# Paired replacements in an antibody Fv against an AMP-binding enzyme domain

Target, an AMP-binding enzyme C-terminal domain-containing protein from unclassified Candidatus Hydrogenedentes: MFKTGGENVFPCEIETVLEAHPAVLYSAVIAAPDNIYDEVAHAHVMVVPGAKVTVEELEAWCREHLASFRVPRILRIHPSLPLLASGKVDKLRLREMTEET

Starting Fv, with each chain numbered sequentially: VH: DVQLQESGPSLVKPSQTLSLTCSVTGDSISMGLISWIRKFPGNRLEYMGYVKSNGISKYNPSLKSRISITRDTSKNQYYLDLNSVTTEDTATYYCANLDFAYWGQGTLVTVSA VL: DIVLTQSPATLSVTPGNSVSLSCRASQSIGSYLHWYQQKSHESPRLLIKAASELESGIPSRFSGSGSGTDFTLSINSVETEDFGMYFCQQYYDFPLTFGGGTKLEIK

Computed backbone of the complex, before any changes:
């Protein structure tokens, strides 16, 4: 849980909405610094084989299914995501990978 | 290690429903989804569709309303139902994992009067 | 649907020689192509991922190349256990599709 402009944001709620999209296989939402809102949601997505979904389509999906303050500020599609032994996305490793760029 | 095994009837009559089970053993972490693939006589392979671990499915349009792919997470089992079969559905049926690194051994299903 | 055309349909080779198998896509698929080996009464075995990435446990005499529409599976110094069917498979667009296969047989 983190705060965006004073509102509580739970990554798992956003991840559940993303993964309900037929094209989305795994997702991870991490908090990122923002000068105005303190922290904002960044979404990282892996899609199923053969999917032709765009970032714009996934952002529209989020706006349709989430309250506006929960909608990710940035959404990226990755060829793969690092996974923990539990099958969940390794958010520590993912944050390291994205901060290196 | 992940192991997949298909099971079900080897003979089905025309117009009936073909029902198969894919049983998965081992670490399920590599199983983001399960795919069903079939191989016809003459070595033609057809991708049938998938079910994600959250139960969402997608099907080859060639099979449309005839196909259902479902799962039971408590049993770690995945199911293929193909309705209204004809002799053209005679094939060896396989299940495979997300990256196609693991396949079941395959099960031959013959559709015959 | 994306059509994958494999050629030749049958390829006869003496063990120890090298061969190349072709897979051509009906449209550009980038590098979204897998190669499989399938022997009689066995399931497909993944050899090459993403056009050129050797799968873990596959001998280094296998290699893949190409992108876009033209793809090649190469087997350097064919061994007797390499005889069987070879399939390409695209995962660029749904539904996923397979090539018709190339039979590799002893000359």
């Amino acid at each position: 849980m983190f705060k965006t402009g004073g509102e509580n944001v739970f990554p798992c709620e956003i991840e559940t909405v993303l993964e309900a999209h037929p094209a989305v296989l795994y997702s991870a939402v991490i908090a990122a610094p923002d000068n105005i809102y303190d922290e904002v949601a960044h979404a990282h997505v892996m899609v199923v084989p053969g999917a032709k979904v765009t970032v714009e389509e996934l952002e529209a999906w989020c706006r349709e299914h989430l309250a506006s303050f929960r909608v990710p500020r940035i959404l990226r599609i990755h060829p793969s995501l690092p996974l923990l032994a539990s099958g969940k996305v390794d958010k520590l490793r993912l944050r390291e990978m994205t901060e290196e760029t | 290690d992940v192991q997949l095994q298909e099971s079900g009837p080897s003979l089905v009559k025309p117009s009936q429903t073909l029902s198969l089970t894919c049983s998965v053993t081992g670490d399920s972490i590599s199983m983001g989804l399960i795919s069903w693939i079939r191989k016809f006589p003459g070595n033609r392979l057809e991708y049938m569709g998938y079910v994600k671990s959250n139960g969402i499915s997608k099907y080859n349009p060639s099979l449309k309303s005839r196909i259902s792919i479902t799962r039971d997470t408590s049993k770690n089992q995945y199911y293929l139902d193909l309705n209204s079969v004809t002799t053209e559905d005679t094939a060896t049926y396989y299940c495979a994992n997300l990256d196609f690194a693991y396949w079941g051994q395959g099960t031959l299903v013959t559709v015959s009067a | 649907d994306i059509v994958l055309t494999q050629s030749p349909a049958t390829l006869s080779v003496t063990p120890g020689n090298s061969v190349s198998l072709s897979c051509r896509a009906s449209q550009s698929i980038g590098s979204y192509l897998h190669w499989y080996q399938q022997k009689s009464h066995e399931s497909p075995r993944l050899l090459i991922k993403a056009a050129s990435e050797l799968e873990s446990g596959i001998p280094s005499r296998f290699s893949g190349s190409g992108s876009g529409t033209d793809f090649t599976l190469s087997i350097n110094s064919v061994e007797t256990e390499d005889f069987g069917m070879y399939f390409c498979q695209q995962y660029y667009d749904f539904p996923l599709t397979f090539g018709g296969g190339t039979k590799l047989e002893i000359k």

The site spanned target Glu19 to Leu25, Val48 to Lys52, and a loop around Ser86. The heavy chain reached all three stretches, while light CDR-L3 lay along the second. Nothing was measured at the bench: every structure and outcome here was a computed prediction.

## Mutant 1

Following heavy Tyr50Glu and light Tyr91Lys, the complex was predicted to be far less stable. Heavy Tyr50 (CDR-H2) had hydrogen-bonded to the target Pro22 backbone and rested against Val48; light Tyr91 (CDR-L3) had bonded backbone to backbone with target Gly50. No reliable pose emerged, perhaps because charges suited this largely nonpolar surface poorly. The starting design remained the incumbent.

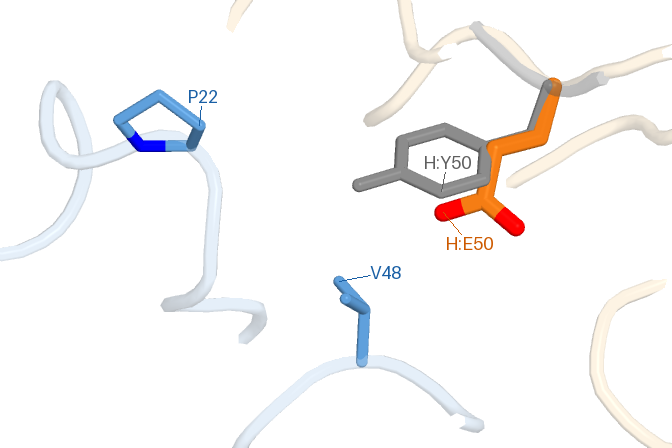
Heavy Tyr50Glu by target Pro22 and Val48, with the old side chain gray, the new one orange and target residues blue. Only one of the repeated predictions is pictured each time, with dashes for its possible hydrogen bonds; a bond that most other predictions lack is treated as absent in the text.

## Mutant 2

With heavy Ile29Tyr and Ile56Val, the modelled interaction was essentially undisturbed. In CDR-H1, Tyr29 added target Ala85 to the Ser86 and Gly87 contacts of isoleucine. In CDR-H2, the shorter Val56 left target Ala20 and only grazed Pro22. A small gain may have offset a small loss, and neither replacement was kept.

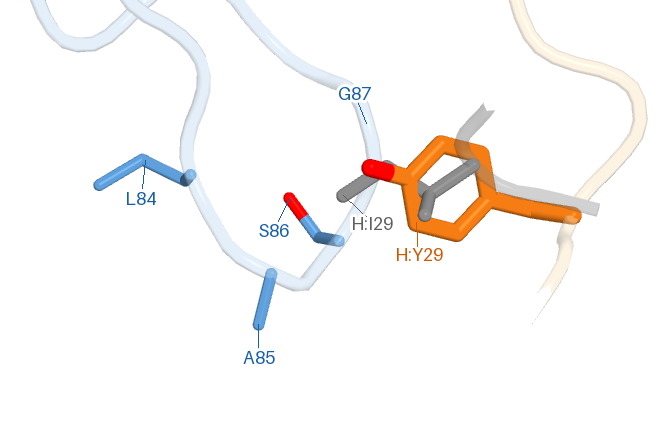
Heavy Ile29Tyr by target Leu84 to Gly87.

## Mutant 3

Heavy Ile56Val and light Leu96Tyr rendered the binder more potent in the prediction. Heavy Val56 traded target Ala20 for Pro22. In CDR-L3, where leucine had simply leaned on target Pro49, Tyr96 hydrogen-bonded to its backbone, and light Tyr91 also settled against that proline. The added bond plausibly helped, though its effect was not isolated. This mutant became the incumbent.

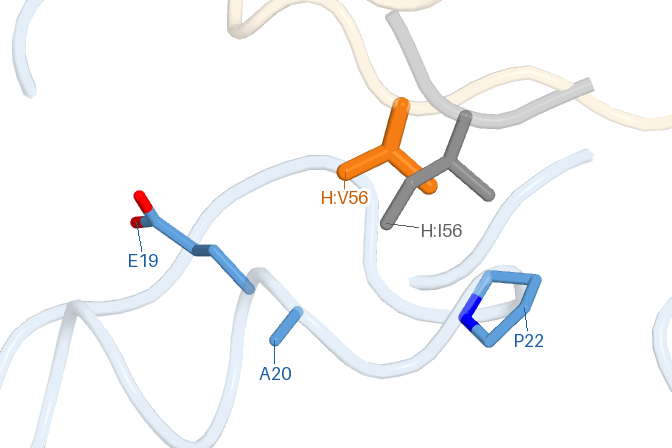
Heavy Ile56Val by target Glu19, Ala20 and Pro22.

## Mutant 4

Following heavy Ile29Trp and Gly32Phe, both in CDR-H1, the computed complex was much less stable. In the incumbent, Ile29 had brushed target Leu84, Ala85 and Gly87, and Gly32 had skimmed Leu25 and Tyr26. The mutant could not be placed with confidence; the large rings together may have crowded the loop. It was discarded.

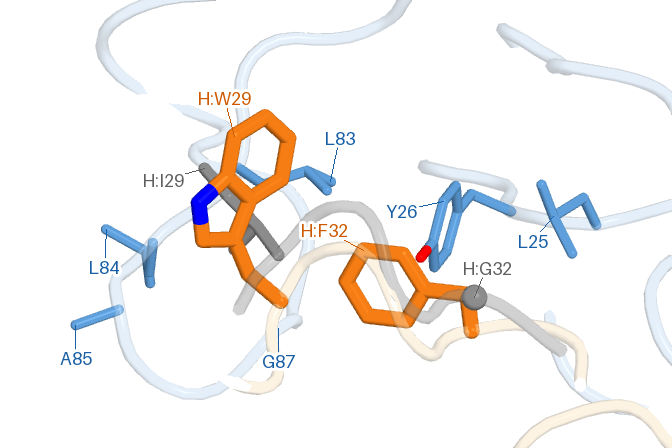
Heavy Ile29Trp and Gly32Phe by target Leu25, Tyr26, Leu83, Leu84, Ala85 and Gly87.

## Mutant 5

Due to heavy Lys52Phe and light Tyr92Arg, the predicted interaction was severely undermined. Heavy Lys52 (CDR-H2) had hydrogen-bonded to the backbone of target Glu19, H21's neighbouring loop and Val24, bridging the end of a helix. Light Tyr92 (CDR-L3) had held target Lys52 through packing and a backbone bond. No dependable pose remained. Phenylalanine cannot donate side-chain hydrogen bonds, and arginine may have repelled the target lysine. The incumbent stayed.

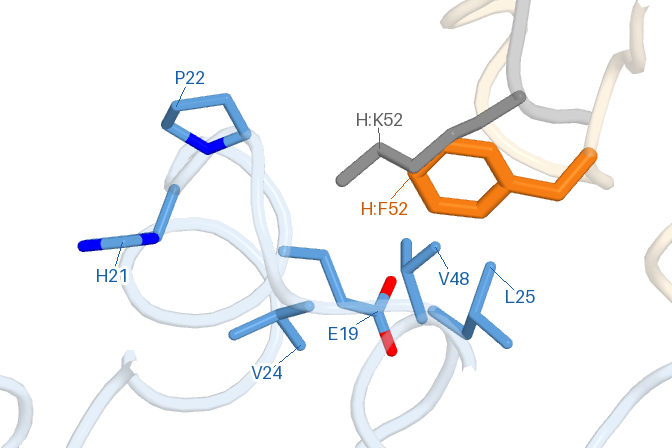
Heavy Lys52Phe by target Glu19, His21, Pro22, Val24, Leu25 and Val48.

## Mutant 6

Heavy Ile29Ala and light Tyr91Ile rendered the binder less potent in the model. Like isoleucine, heavy Ala29 made only glancing contacts, now extending to target Tyr26 and Leu83. Light Ile91 kept the packing against target Pro49 and formed a backbone bond with Gly50. These contacts did not explain the decline, and the pair was dropped.

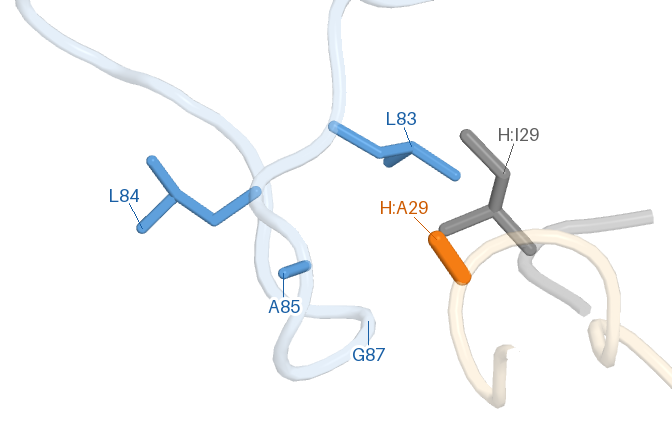
Heavy Ile29Ala by target Leu83, Leu84, Ala85 and Gly87.

## Mutant 7

Following heavy Ile34Trp and light Glu53Thr, the complex was expected to be far less stable. Neither heavy Ile34 (CDR-H1) nor light Glu53 (CDR-L2) had touched the target consistently, so lost contacts could not explain the uncertain pose. Tryptophan may have disturbed the antibody's own packing. The incumbent was retained.

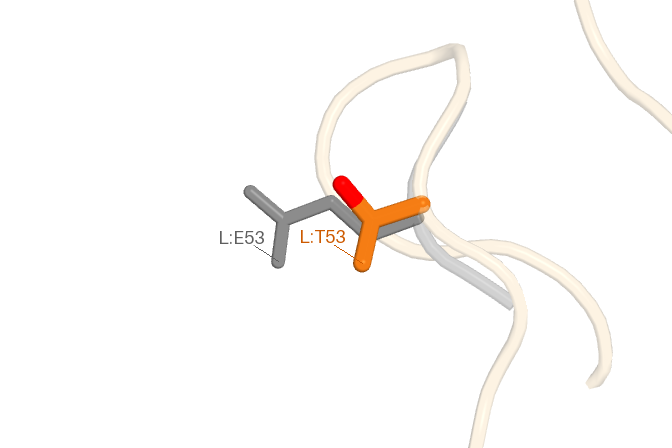
Light Glu53Thr, with no target residue near enough to draw.

## Mutant 8

With heavy Leu98Val and light Tyr96Leu, the computed interaction was largely undisturbed. In CDR-H3, Val98 covered target Leu25 and Pro49 as leucine had. Light Leu96 gave up the hydrogen bond to target Pro49 but packed against it, while light Phe94 gained a backbone bond with Gly50, possibly compensating. The incumbent kept heavy Leu98 and light Tyr96.

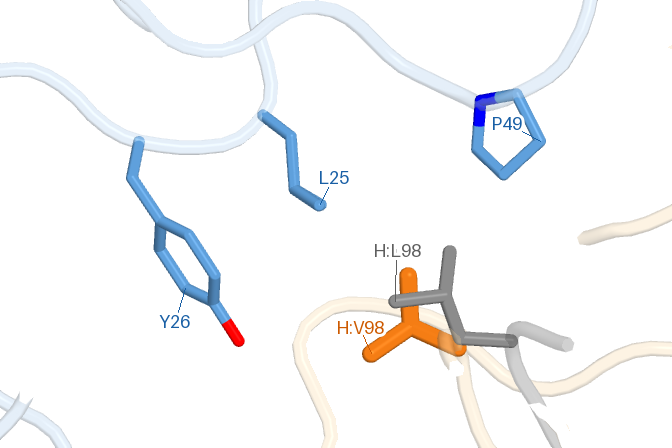
Heavy Leu98Val by target Leu25, Tyr26 and Pro49.

## Mutant 9

Heavy Ile29Val and light Phe94Leu rendered the binder far more potent in the prediction. Heavy Val29 still only skirted target Ala85 and Gly87. In CDR-L3, Phe94 had lacked a persistent contact, whereas Leu94 nestled against target Gly50 and Ala51; light Tyr91 meanwhile eased off Pro49. Leucine may have fitted this small-residue loop better than a rigid ring, although the replacements were not tested separately. Both entered the incumbent.

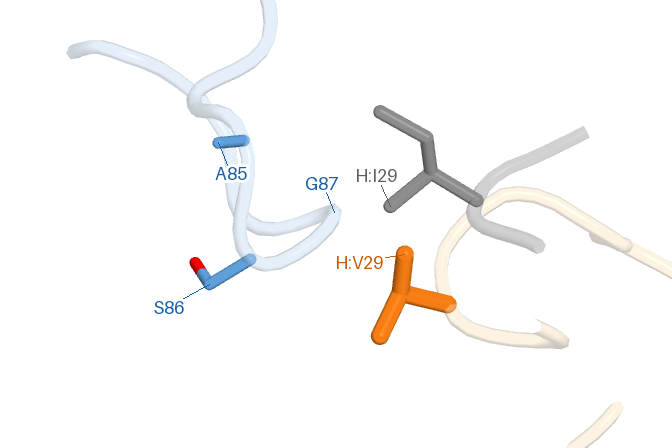
Heavy Ile29Val by target Ala85, Ser86 and Gly87.

## Mutant 10

Following heavy Tyr50Phe and light Tyr91Phe, the modelled complex was about equally stable. Heavy Phe50 lost the hydrogen bond to target Pro22 but stayed against Val48. Light Phe91 grazed target Pro49 and Gly50, just as tyrosine had. Both hydroxyls therefore seemed dispensable, but the incumbent was unchanged.

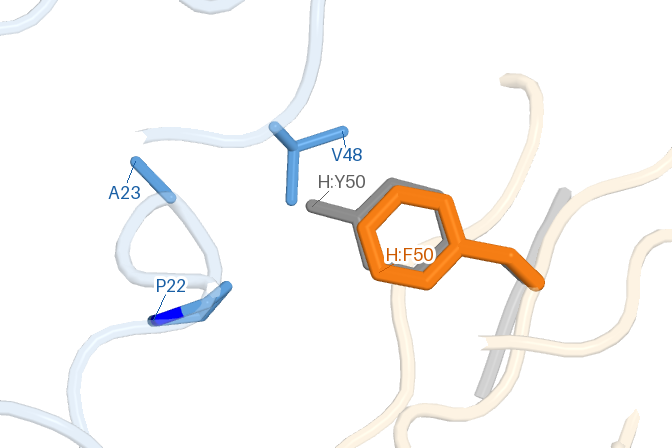
Heavy Tyr50Phe by target Pro22, Ala23 and Val48.

## Mutant 11

Due to heavy Ser28Ala and Gly32His, the predicted interaction was reinforced. In CDR-H1, Ala28 met target Ser86, where serine had made no lasting contact. His32 turned glycine's faint touch into packing against target Leu25 and Tyr26, with a hydrogen bond to the Leu25 backbone. Heavy Val29 also reached target Leu83. A compact polar ring apparently suited this strand, though the gain belonged to the pair. Both were carried forward.

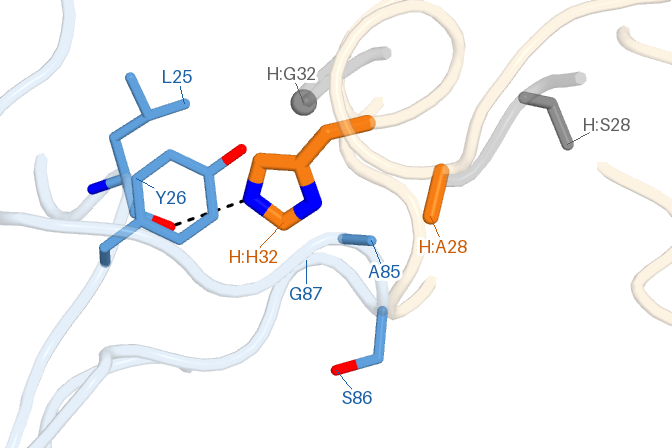
Heavy Gly32His and Ser28Ala by target Leu25, Tyr26 and Ala85 to Gly87.

## Mutant 12

Heavy Leu33Glu and light Asp93Asn rendered the binder much less potent in the model. Heavy Leu33 (CDR-H1) had packed against target Leu25 and Val48. In a different pose, Glu33 lay against Leu25 and Tyr26 and hydrogen-bonded to the latter. Light Asp93 (CDR-L3) had adjoined target Lys52, but Asn93 merely brushed Pro22. Adding charge at a hydrophobic patch and removing it beside a lysine could each have hurt. Neither was kept.

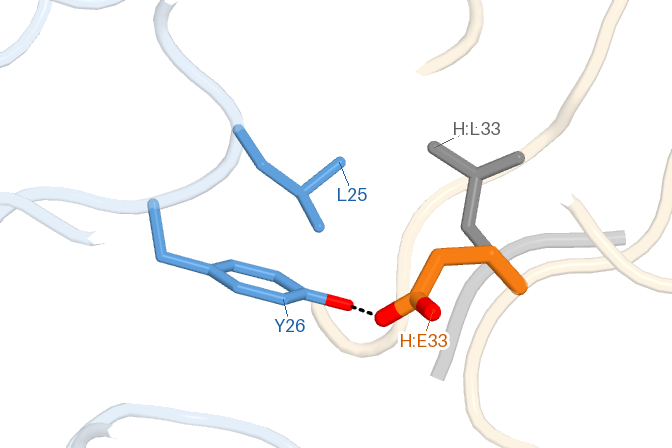
Heavy Leu33Glu by target Leu25 and Tyr26.

## Mutant 13

Following heavy Tyr50Ile and Leu98Tyr, the complex was predicted to be far less stable. No trustworthy pose was found. Isoleucine removed the ring beside target Pro22 and Val48, while tyrosine may have been too large where leucine had met Leu25 and Pro49. The incumbent stood.

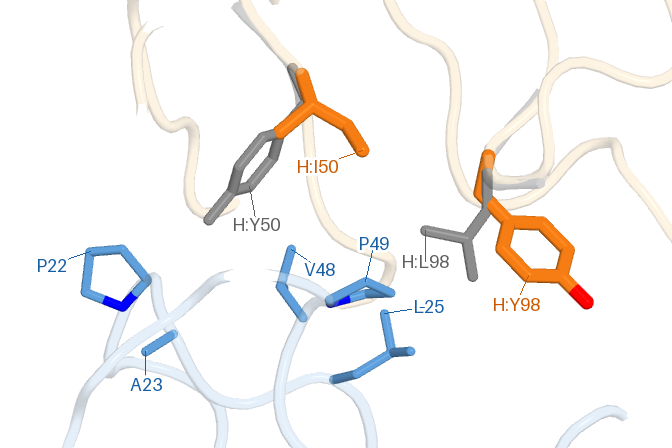
Heavy Leu98Tyr and Tyr50Ile by target Pro22, Ala23, Leu25, Val48 and Pro49.

## Mutant 14

Due to heavy Leu33Tyr and Leu98Asp, the computed interaction was badly undermined. The leucines had together covered target Leu25, Val48 and Pro49, and without them the binder's position was unresolved. Extra bulk or a buried carboxylate probably spoiled this hydrophobic fit. The mutant was set aside.

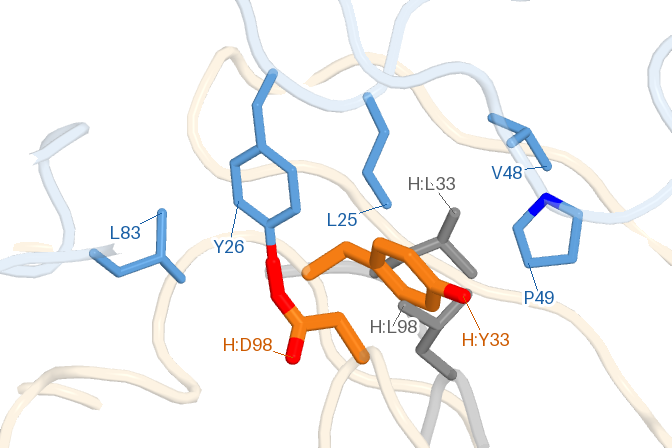
Heavy Leu33Tyr and Leu98Asp by target Leu25, Tyr26, Val48, Pro49 and Leu83.

## Mutant 15

Heavy Tyr50Lys and light Tyr96Trp rendered the binder far less potent in the prediction. The tyrosines had bonded to the backbones of target Pro22 and Pro49, respectively, and the mutant lacked a convincing pose. Lysine brought charge near target Val48, and tryptophan may have overfilled the space by Pro49. Both tyrosines stayed.

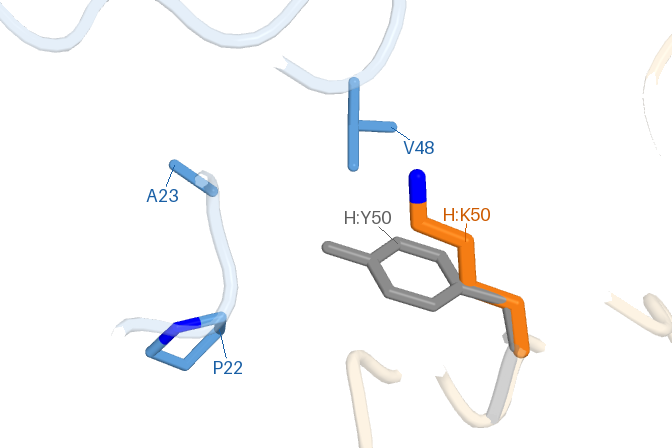
Heavy Tyr50Lys by target Pro22, Ala23 and Val48.

## Mutant 16

Following light Tyr91His and Tyr96Ile, the modelled complex was much less stable. Ile96 kept the packing on target Pro49 but lost the hydrogen bond. The pose shifted: His91 left target Pro49 and Gly50 to bond with the Pro79 backbone, and light Tyr32 and Lys49 reached target Pro79 and Ser80. These gains apparently failed to repay the loosened heavy CDR-H1, where Ala28 and Val29 lost their packing and His32 its hydrogen bond. The incumbent remained.

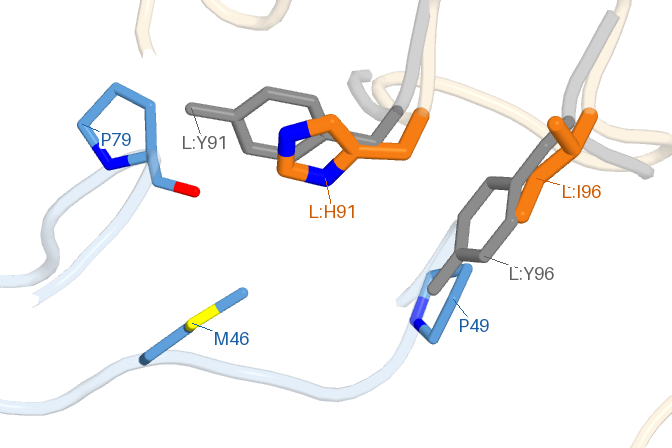
Light Tyr91His and Tyr96Ile by target Met46, Pro49 and Pro79.

## Mutant 17

Due to heavy His32Tyr and light Tyr96Phe, the predicted interaction was strongly undermined. The replacements removed the groups that had bonded to the backbones of target Leu25 and Pro49, and no credible pose resulted. Since mutant 8 had tolerated losing the Pro49 bond, the larger ring at heavy 32 was a plausible but unproven cause. Neither was adopted.

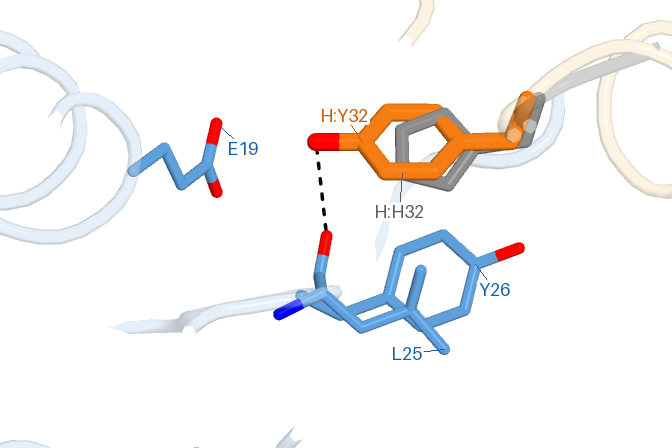
Heavy His32Tyr by target Glu19, Leu25 and Tyr26.

## The final design

Mutant 11 was best overall, with a confidently modelled interface and far stronger predicted binding than the start. It carried heavy Ser28Ala, Ile29Val, Gly32His and Ile56Val, and light Phe94Leu and Leu96Tyr.

Final sequence: VH: DVQLQESGPSLVKPSQTLSLTCSVTGDAVSMHLISWIRKFPGNRLEYMGYVKSNGVSKYNPSLKSRISITRDTSKNQYYLDLNSVTTEDTATYYCANLDFAYWGQGTLVTVSA VL: DIVLTQSPATLSVTPGNSVSLSCRASQSIGSYLHWYQQKSHESPRLLIKAASELESGIPSRFSGSGSGTDFTLSINSVETEDFGMYFCQQYYDLPYTFGGGTKLEIK

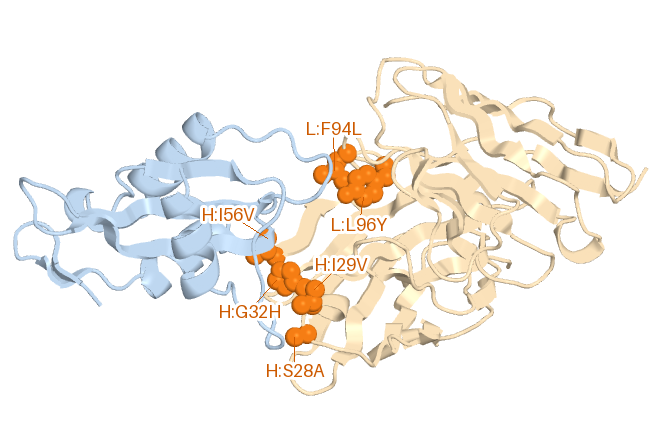
The final complex, with the target pale blue, the binder pale orange and side chains differing from the start as orange spheres.

## What the target wanted

The predictions favored modest aliphatic side chains at heavy 33 and 98 over target Leu25, Val48 and Pro49, and an aromatic ring at heavy 50, with or without a hydroxyl. Around this patch they favored hydrogen bonds to exposed target backbone: heavy Lys52 to Glu19, His21 and Val24, heavy Asn54 to Glu19, heavy His32 to Leu25, and light Tyr96 to Pro49, although leucine was tolerated at light 96 in one pairing.

At the edges, the best model placed small heavy Ala28, Val29 and Val56 against target Ser86, Leu83 and Ala20 to Pro22, respectively. Light Leu94 covered target Gly50 and Ala51, and light Tyr92 and Asp93 flanked target Lys52.

With the caution that every replacement came paired, the predictions argued against charge at heavy 33, 50 or 98, six-membered aromatic rings at heavy 32, 33 or 98, tryptophan in CDR-H1 or at light 96, and giving up heavy Lys52 or the ring of light Tyr91.